# Antibody replacements against a Cytophagales RelE/ParE family toxin

The target is a RelE/ParE family toxin from a type II toxin-antitoxin system in Cytophagales. Its binding site spans a strand, from R5 to W8, and neighboring helices that carry E10, F13, L39 and H43. The binder is an antibody Fv.

Target sequence: MIVARVIWTEEAFVDLECIHEFIAQHSPKNAHQIIQNILSRTHQLEEFPQSGAIEQTLVKRNQEYRYLVEGNYKIIYSYHAQIQTVYIKVIFDTRSDPEELLKVT

Starting design: VH: QVQLQQPGAELVKPGASVKLSCKASGYHFLWYEIHWVKQRPGRGLEWIGRINTLTGNPAYNEKFKSKATLQVDKPSSTAYMQLSSLTSEDSAVYYCARDYTIFAPYFDYWGQGTTLTVSS VL: QAVVTQESALTTSPGETVTLTCRSSTGAVVDEDDHNWVQEKPDHLFTGLIGGKSHRLPGVPARFSGSLIGDKAALTITGGQTEDEAIYFCALPYGPLDVFGGGTKLTVL

Folding the sequences together gives this model.
Amino acid sequence: MIVARVIWTEEAFVDLECIHEFIAQHSPKNAHQIIQNILSRTHQLEEFPQSGAIEQTLVKRNQEYRYLVEGNYKIIYSYHAQIQTVYIKVIFDTRSDPEELLKVT
Amino acid sequence: QVQLQQPGAELVKPGASVKLSCKASGYHFLWYEIHWVKQRPGRGLEWIGRINTLTGNPAYNEKFKSKATLQVDKPSSTAYMQLSSLTSEDSAVYYCARDYTIFAPYFDYWGQGTTLTVSS
Amino acid sequence: QAVVTQESALTTSPGETVTLTCRSSTGAVVDEDDHNWVQEKPDHLFTGLIGGKSHRLPGVPARFSGSLIGDKAALTITGGQTEDEAIYFCALPYGPLDVFGGGTKLTVL
Repeated sequence: MIVARVIWTEEAFVDLECIHEFIAQHSPKNAHQIIQNILSRTHQLEEFPQSGAIEQTLVKRNQEYRYLVEGNYKIIYSYHAQIQTVYIKVIFDTRSDPEELLKVT
Repeated sequence: QVQLQQPGAELVKPGASVKLSCKASGYHFLWYEIHWVKQRPGRGLEWIGRINTLTGNPAYNEKFKSKATLQVDKPSSTAYMQLSSLTSEDSAVYYCARDYTIFAPYFDYWGQGTTLTVSS
Repeated sequence: QAVVTQESALTTSPGETVTLTCRSSTGAVVDEDDHNWVQEKPDHLFTGLIGGKSHRLPGVPARFSGSLIGDKAALTITGGQTEDEAIYFCALPYGPLDVFGGGTKLTVL
């Protein structure tokens, strides 16, 4: 049963494009597969919008942020129950500097 | 560049079914959802539903849930809408439209529409 | 049953500024994330104009802008041109659904 719409922010979509472009320089097939896996992971949130773990580095914010993990990528999102909407905020490479999560607005 | 190609017209009889196509090109088809919209003269636009092109999972306007079935064929980058048990009320122009970056309803590119005529 | 209401028709002149509005029956239009504007020109030529956060979509002339005015979404055409004669639809989300307005026919004389 779908209880929420999943919407990607412009910033998260740029993250997705950057991931694709970077990997496609060496393997277009692998880039396509990784992007499909990320997109597929986020679709569980249509039925289970609170299924992601709470993002502890962002707990001081006004908005509760959660995340999913797909491969080497951490997908940060927020759920807004009153408008039945999940926003995908950023895709973070877990091998990168964790302070980049502080860019989430 | 980005194109959504739809056949121009379909003529069908009451009680039949029809399958309308929307062939996408010029972009990463599986990154974007496809919406379907009905337009009758003087009645504005009605949103029928959308389909996630990667998962094949549709969402429907409840008004159309028993009328329309949304599908995709990934290899051909083609979205389909099947309309069943056709009546004269189904005569309309039907559009497919792309969701720009999966933001809120972001209908950036539209097909030219298929004119469906249901006539005996 | 959400209803989205727009002016049925407006008339303007070349060089003039005109504002179209879009109102939801279920409450105030939520700010930058909640409205979309689409232009229909003759022969069923649909083009997206404004999307989330009132962003102009790529290729849309700068004279088109989206905003909120009170509890409504608004599309403003600053310095309208004869080619802007068209029907303008807004779309608003309602839960997992999208709802279109009835459309505003803009005449440029």

All structures and outcomes here are computed predictions, not measurements. Numbering runs sequentially along each chain. Binder residues are marked heavy-chain or light-chain, and unmarked residues belong to the target.

At the start, heavy-chain W31 and L54 lie against the helices, CDR-H3 meets W8 through E10, and CDR-L3 meets R5. Each step is compared with the parent, the best design so far.

## Step 1: heavy-chain F103P and light-chain D98E

This pair has a predicted consequence for complex formation: a loss. In the parent, heavy-chain F103 in CDR-H3 rests against T9 and E10, and light-chain D98 in CDR-L3 forms a salt bridge with R5. The variant cannot be placed confidently. Proline restricts the backbone and glutamate moves the charge outward, but their effects cannot be separated. The parent stays.

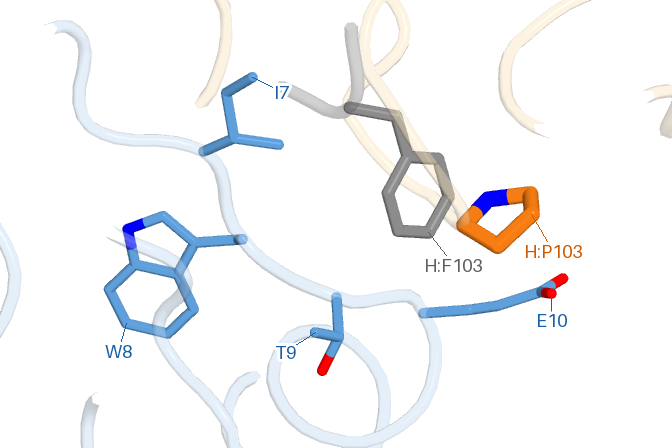
Heavy-chain F103P overlaid on the parent's pose near I7, W8, T9 and E10, with the old side chain gray, the new one orange and target residues blue. Throughout, dashed lines are the polar contacts of just the one model drawn; the text follows the consensus of the predictions, so the two can differ.

## Step 2: light-chain G95D

Here is what light-chain G95D is predicted to do: it lowers affinity. The CDR-L3 glycine only grazes R5, I83 and Q84, and the variant has no reliable pose. Although aspartate could pair with R5, the loop may need glycine's small size or backbone freedom. The glycine stays.

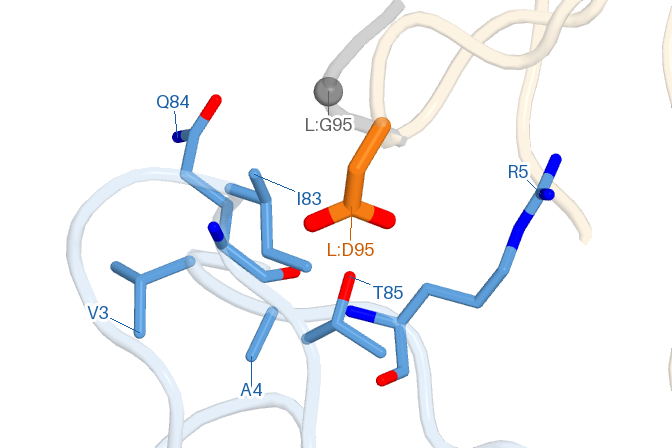
Light-chain G95D overlaid on the parent's pose near R5, I83 and Q84.

## Step 3: light-chain L97D

If light-chain L97D is introduced, binding is expected to weaken. The CDR-L3 leucine makes marginal contact with R5, and with aspartate the pose becomes uncertain. A further acid beside light-chain D98 may be unfavorable, or the leucine may support the loop. The replacement is dropped.

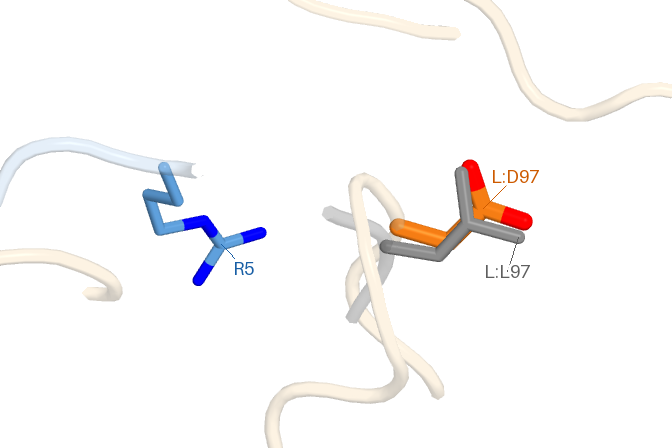
Light-chain L97D and target R5.

## Step 4: heavy-chain T55L and I102P

In the modelled complex, this variant binds more favorably than the parent. In CDR-H2, heavy-chain T55 touches H43, while the longer leucine also reaches S40. In CDR-H3, heavy-chain I102 packs against W8 and shares a backbone hydrogen bond with it. Proline gives these up and lies against E10 and F13.

Heavy-chain T101 now meets W8, and light-chain P96 meets I2. Broader packing and a stiffer loop may both help, though neither replacement can be credited alone. Both carry forward.

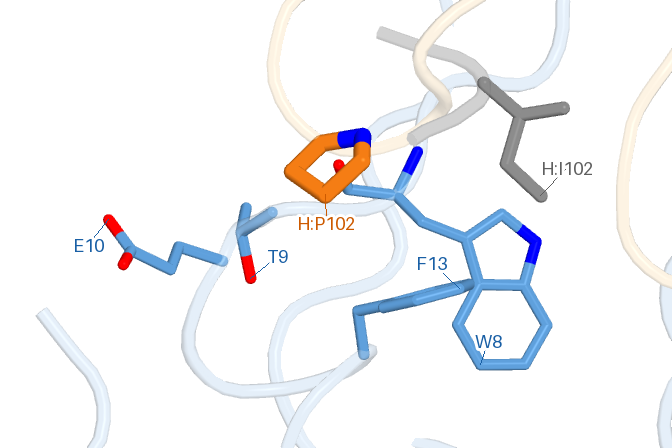
Heavy-chain I102P near W8, T9, E10 and F13, with the old binder overlaid on the new pose.

## Step 5: light-chain H55F and D98W

The sequence containing both replacements is predicted to bind much more loosely. In the parent, light-chain H55 in CDR-L2 brushes E10, and light-chain D98 pairs with R5. No dependable pose emerges for the variant. Tryptophan cannot keep the salt bridge and phenylalanine lacks histidine's polar nitrogens, so either could contribute. Neither is kept.

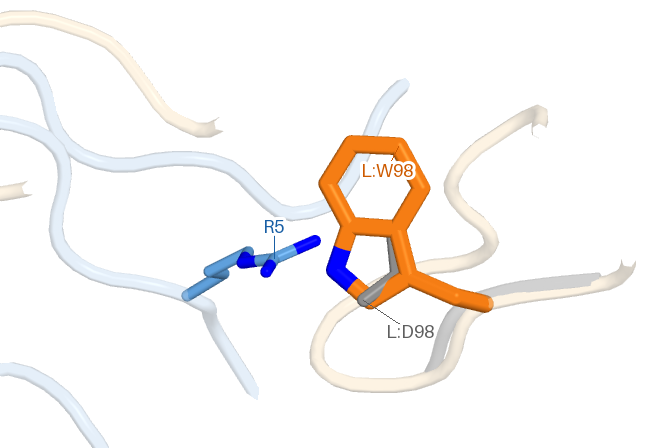
Light-chain D98W overlaid on the parent's pose beside R5.

## Step 6: heavy-chain T101D

In this binder, heavy-chain T101D sharply reduces predicted binding. The CDR-H3 threonine sits against W8 and F13, and the aspartate variant has no trustworthy pose. Burying a charge against these aromatic rings is probably costly, especially with acidic E10 nearby. The parent is unchanged.

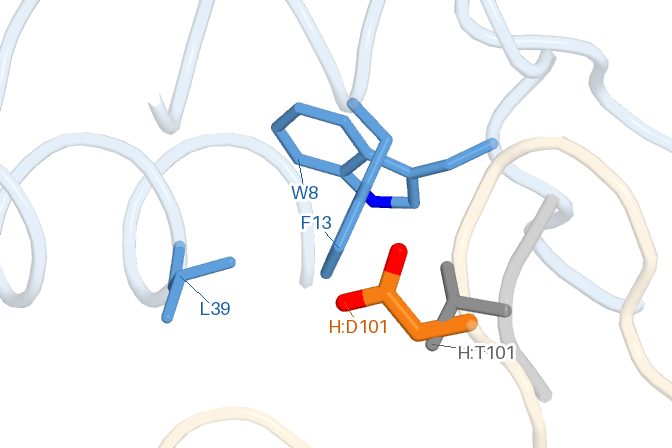
Heavy-chain T101D overlaid on the parent's pose near W8, F13 and L39.

## Step 7: heavy-chain T101L

The computed consequence of heavy-chain T101L for complex formation is a gain. Leucine contacts W8 and F13, just as threonine does. Its larger, wholly nonpolar side chain probably suits this aromatic patch better, which also fits the aspartate result. This variant becomes the parent.

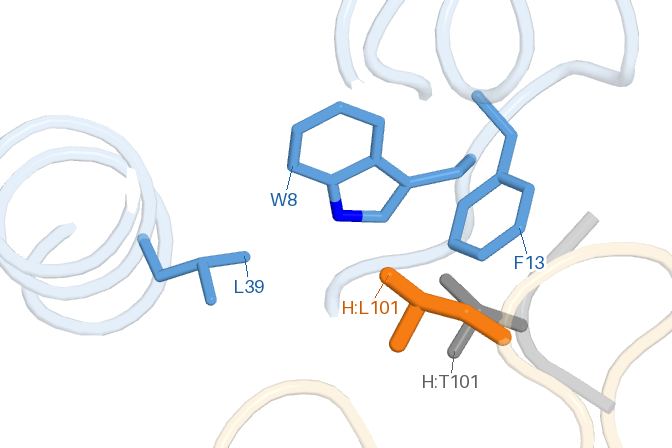
Heavy-chain T101L near W8, F13 and L39.

## Step 8: light-chain H55Y

Here is the prediction for light-chain H55Y: it lowers affinity greatly. Tyrosine, like histidine, only skims E10. Elsewhere, light-chain E32 gains contact with I83, and light-chain G95 gains a backbone hydrogen bond to R5. These contacts do not explain the loss. The histidine stays.

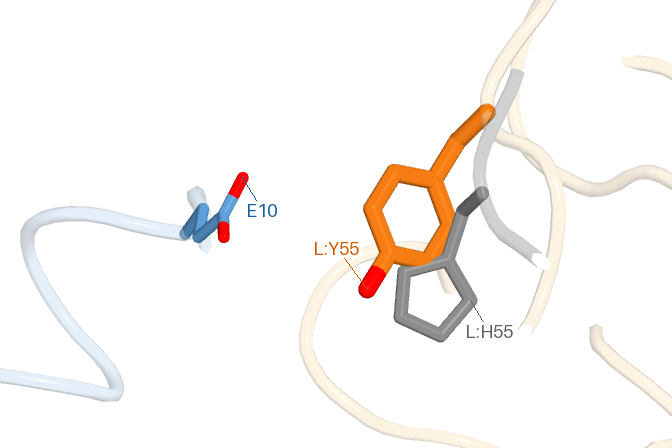
Light-chain H55Y near E10, with the old binder overlaid on the new pose.

## Step 9: light-chain H55N

If light-chain H55N is introduced, predicted binding weakens substantially. The faint contact with E10 gives way to no consistent target contact, and heavy-chain N52 stops packing against H43. Since both larger and smaller side chains fare poorly, histidine may help shape the binding surface. It is retained.

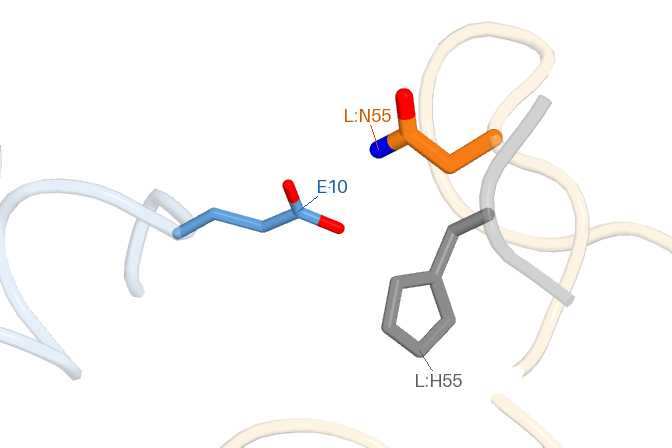
Light-chain H55N near E10, with the old binder overlaid on the new pose.

## Step 10: heavy-chain L30R

In the models, the heavy-chain L30R variant binds far less favorably than the parent. The CDR-H1 leucine lightly touches Q36 and L39, and with arginine the pose is uncertain. A long, charged side chain might unsettle the loop that presents heavy-chain W31, but such slight contacts leave the cause open. The leucine stays.

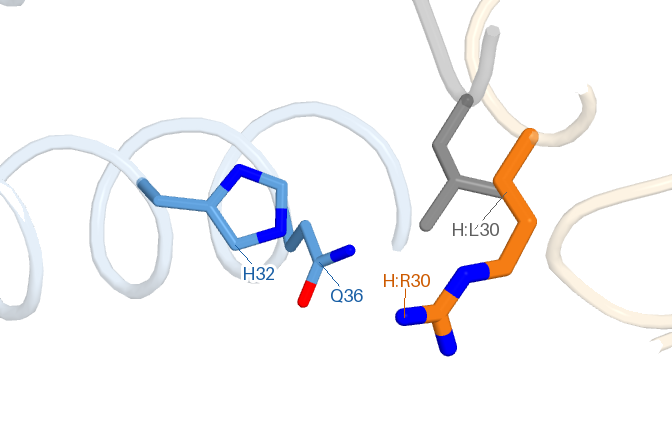
Heavy-chain L30R near target H32 and Q36.

## Step 11: heavy-chain W31H

The sequence containing heavy-chain W31H is expected to bind much more loosely. This CDR-H1 tryptophan nestles among F13, L16, E17, H20, I35 and L39, a largely hydrophobic surface across the helices. The histidine variant cannot be positioned with confidence, probably because its smaller, more polar ring cannot fill that space. The tryptophan stays.

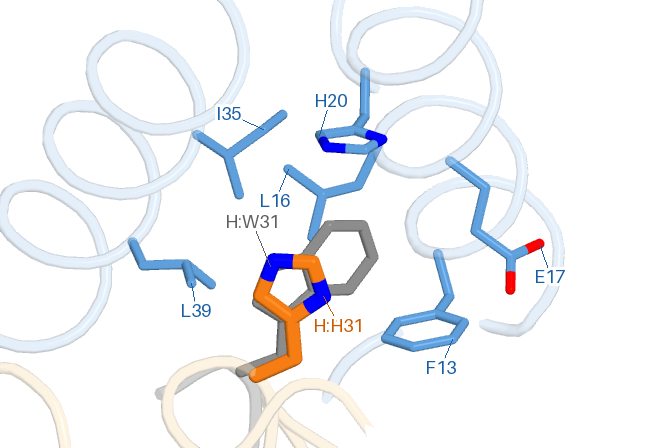
Heavy-chain W31H overlaid on the parent's pose among F13, L16, H20, I35 and L39.

## Step 12: heavy-chain P102G and light-chain D98T

Together, these replacements greatly reduce predicted binding. Heavy-chain P102 lies against E10 and F13, whereas glycine only grazes I7 and W8. Threonine at light-chain 98 loses the R5 salt bridge and finds no lasting contact. Heavy-chain R50 also leaves the vicinity of R5, but any relief of repulsion is evidently insufficient. Lost packing, added flexibility and the missing salt bridge could all matter. Neither replacement is kept.

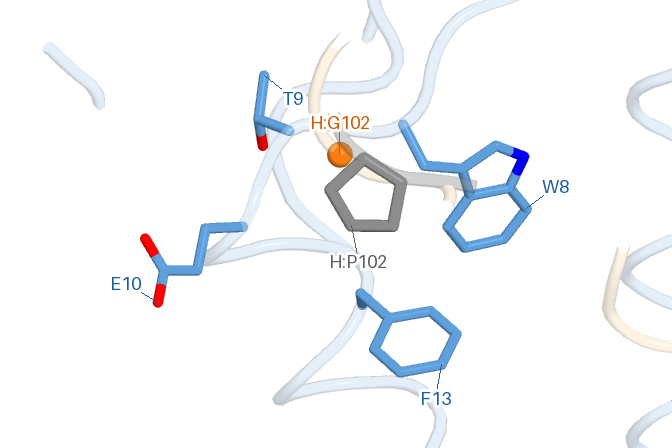
Heavy-chain P102G near W8, T9, E10 and F13.

## Step 13: heavy-chain L54I

The predicted consequence of heavy-chain L54I is a large loss. The CDR-H2 leucine covers Q36, L39 and S40, while isoleucine misses S40. Heavy-chain Y32 loses F13 and heavy-chain P102 loses E10, although light-chain P96 picks up V3 and A4. Branching closer to the backbone may shift how the whole Fv sits. The leucine stays.

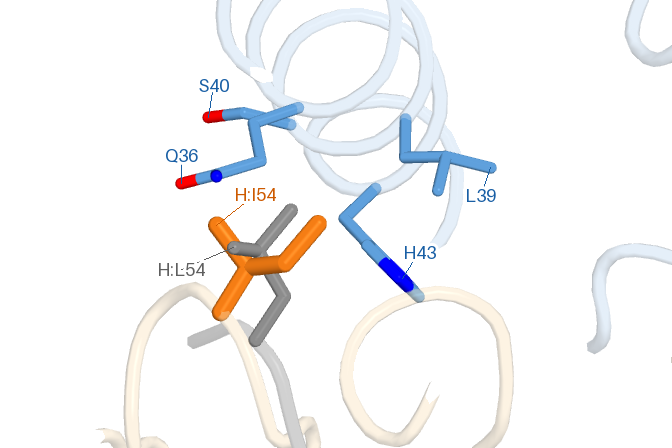
Heavy-chain L54I near Q36, L39, S40 and H43.

## Step 14: heavy-chain P102S

Here is what heavy-chain P102S does in the prediction: it lowers affinity. Proline's packing against E10 and F13 becomes glancing contact with W8, T9 and E10, and heavy-chain R50 again parts from R5. This single replacement suggests that proline's nonpolar ring, its rigidity or both are useful here. The proline stays.

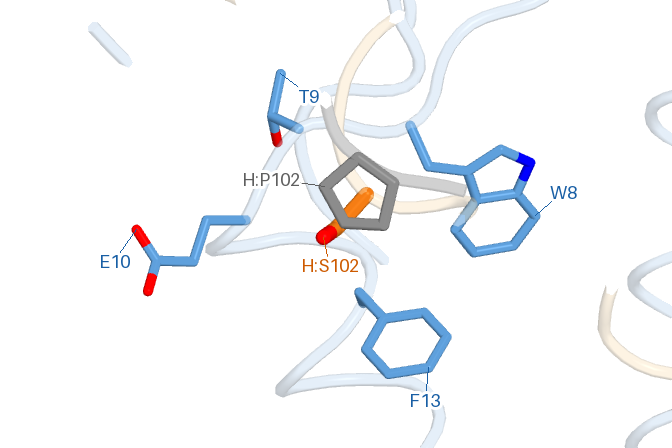
Heavy-chain P102S near W8, T9, E10 and F13.

## Step 15: heavy-chain F103G

If heavy-chain F103G is introduced, binding is expected to improve. Phenylalanine rests against E10, whereas glycine lies loosely along R5, V6 and I7. Its neighbors rearrange: heavy-chain Y100 hydrogen-bonds to E10, and heavy-chain L101 trades W8 for E10. Heavy-chain P102 leaves E10 and forms a backbone hydrogen bond with W8.

Removing the ring and freeing the backbone probably lets CDR-H3 settle against the strand, a freedom the proline in step 1 would not offer. The replacement is kept.

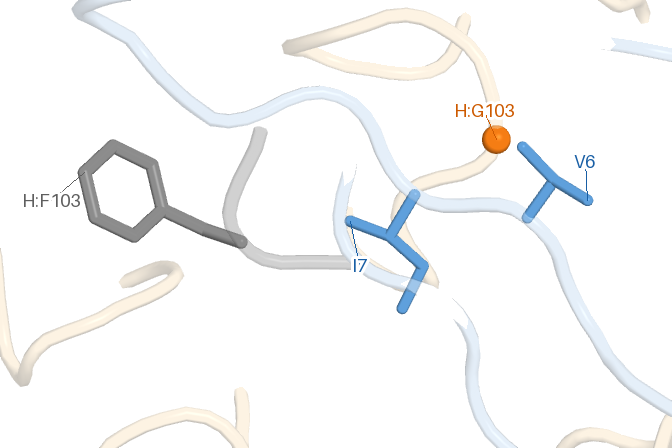
Heavy-chain F103G near V6 and I7, with the old binder overlaid on the new pose.

## The resulting design

The best design carries heavy-chain T55L, T101L, I102P and F103G, with the light chain unchanged. It is predicted to bind far better than the start, with a confidently modelled interface.

Final design: VH: QVQLQQPGAELVKPGASVKLSCKASGYHFLWYEIHWVKQRPGRGLEWIGRINTLLGNPAYNEKFKSKATLQVDKPSSTAYMQLSSLTSEDSAVYYCARDYLPGAPYFDYWGQGTTLTVSS VL: QAVVTQESALTTSPGETVTLTCRSSTGAVVDEDDHNWVQEKPDHLFTGLIGGKSHRLPGVPARFSGSLIGDKAALTITGGQTEDEAIYFCALPYGPLDVFGGGTKLTVL

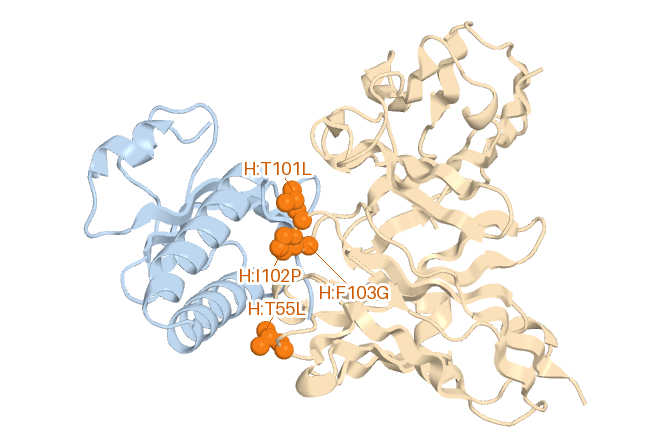
The whole final complex, with the target pale blue, the binder pale orange and the side chains that differ from the start as orange spheres.

## What this target wants from a binder

On the helices, the predictions favor large, well-fitted nonpolar side chains. Heavy-chain W31 fills the surface around F13, L16, I35 and L39, and heavy-chain L54 covers Q36 through S40. Heavy-chain L55, introduced only as part of a pair, meets S40 and H43. Polar contacts border this patch: heavy-chain N57 hydrogen-bonds to H43, and heavy-chain R50 forms a salt bridge with E46.

Around W8, E10 and F13, they favor a CDR-H3 with a hydrogen-bonding tyrosine at heavy-chain 100, leucine at 101, proline at 102 and glycine at 103. R5 is held by the backbone of light-chain P96 and the acid of light-chain D98. Every variant lacking that aspartate fares worse, though each also carries another replacement.

The predictions argue against charge at heavy-chain 101, a smaller ring at heavy-chain 31, isoleucine at heavy-chain 54, serine at heavy-chain 102 and extra aspartates in CDR-L3. They also favor keeping heavy-chain L30 and light-chain H55, even though both make only slight contact with the target.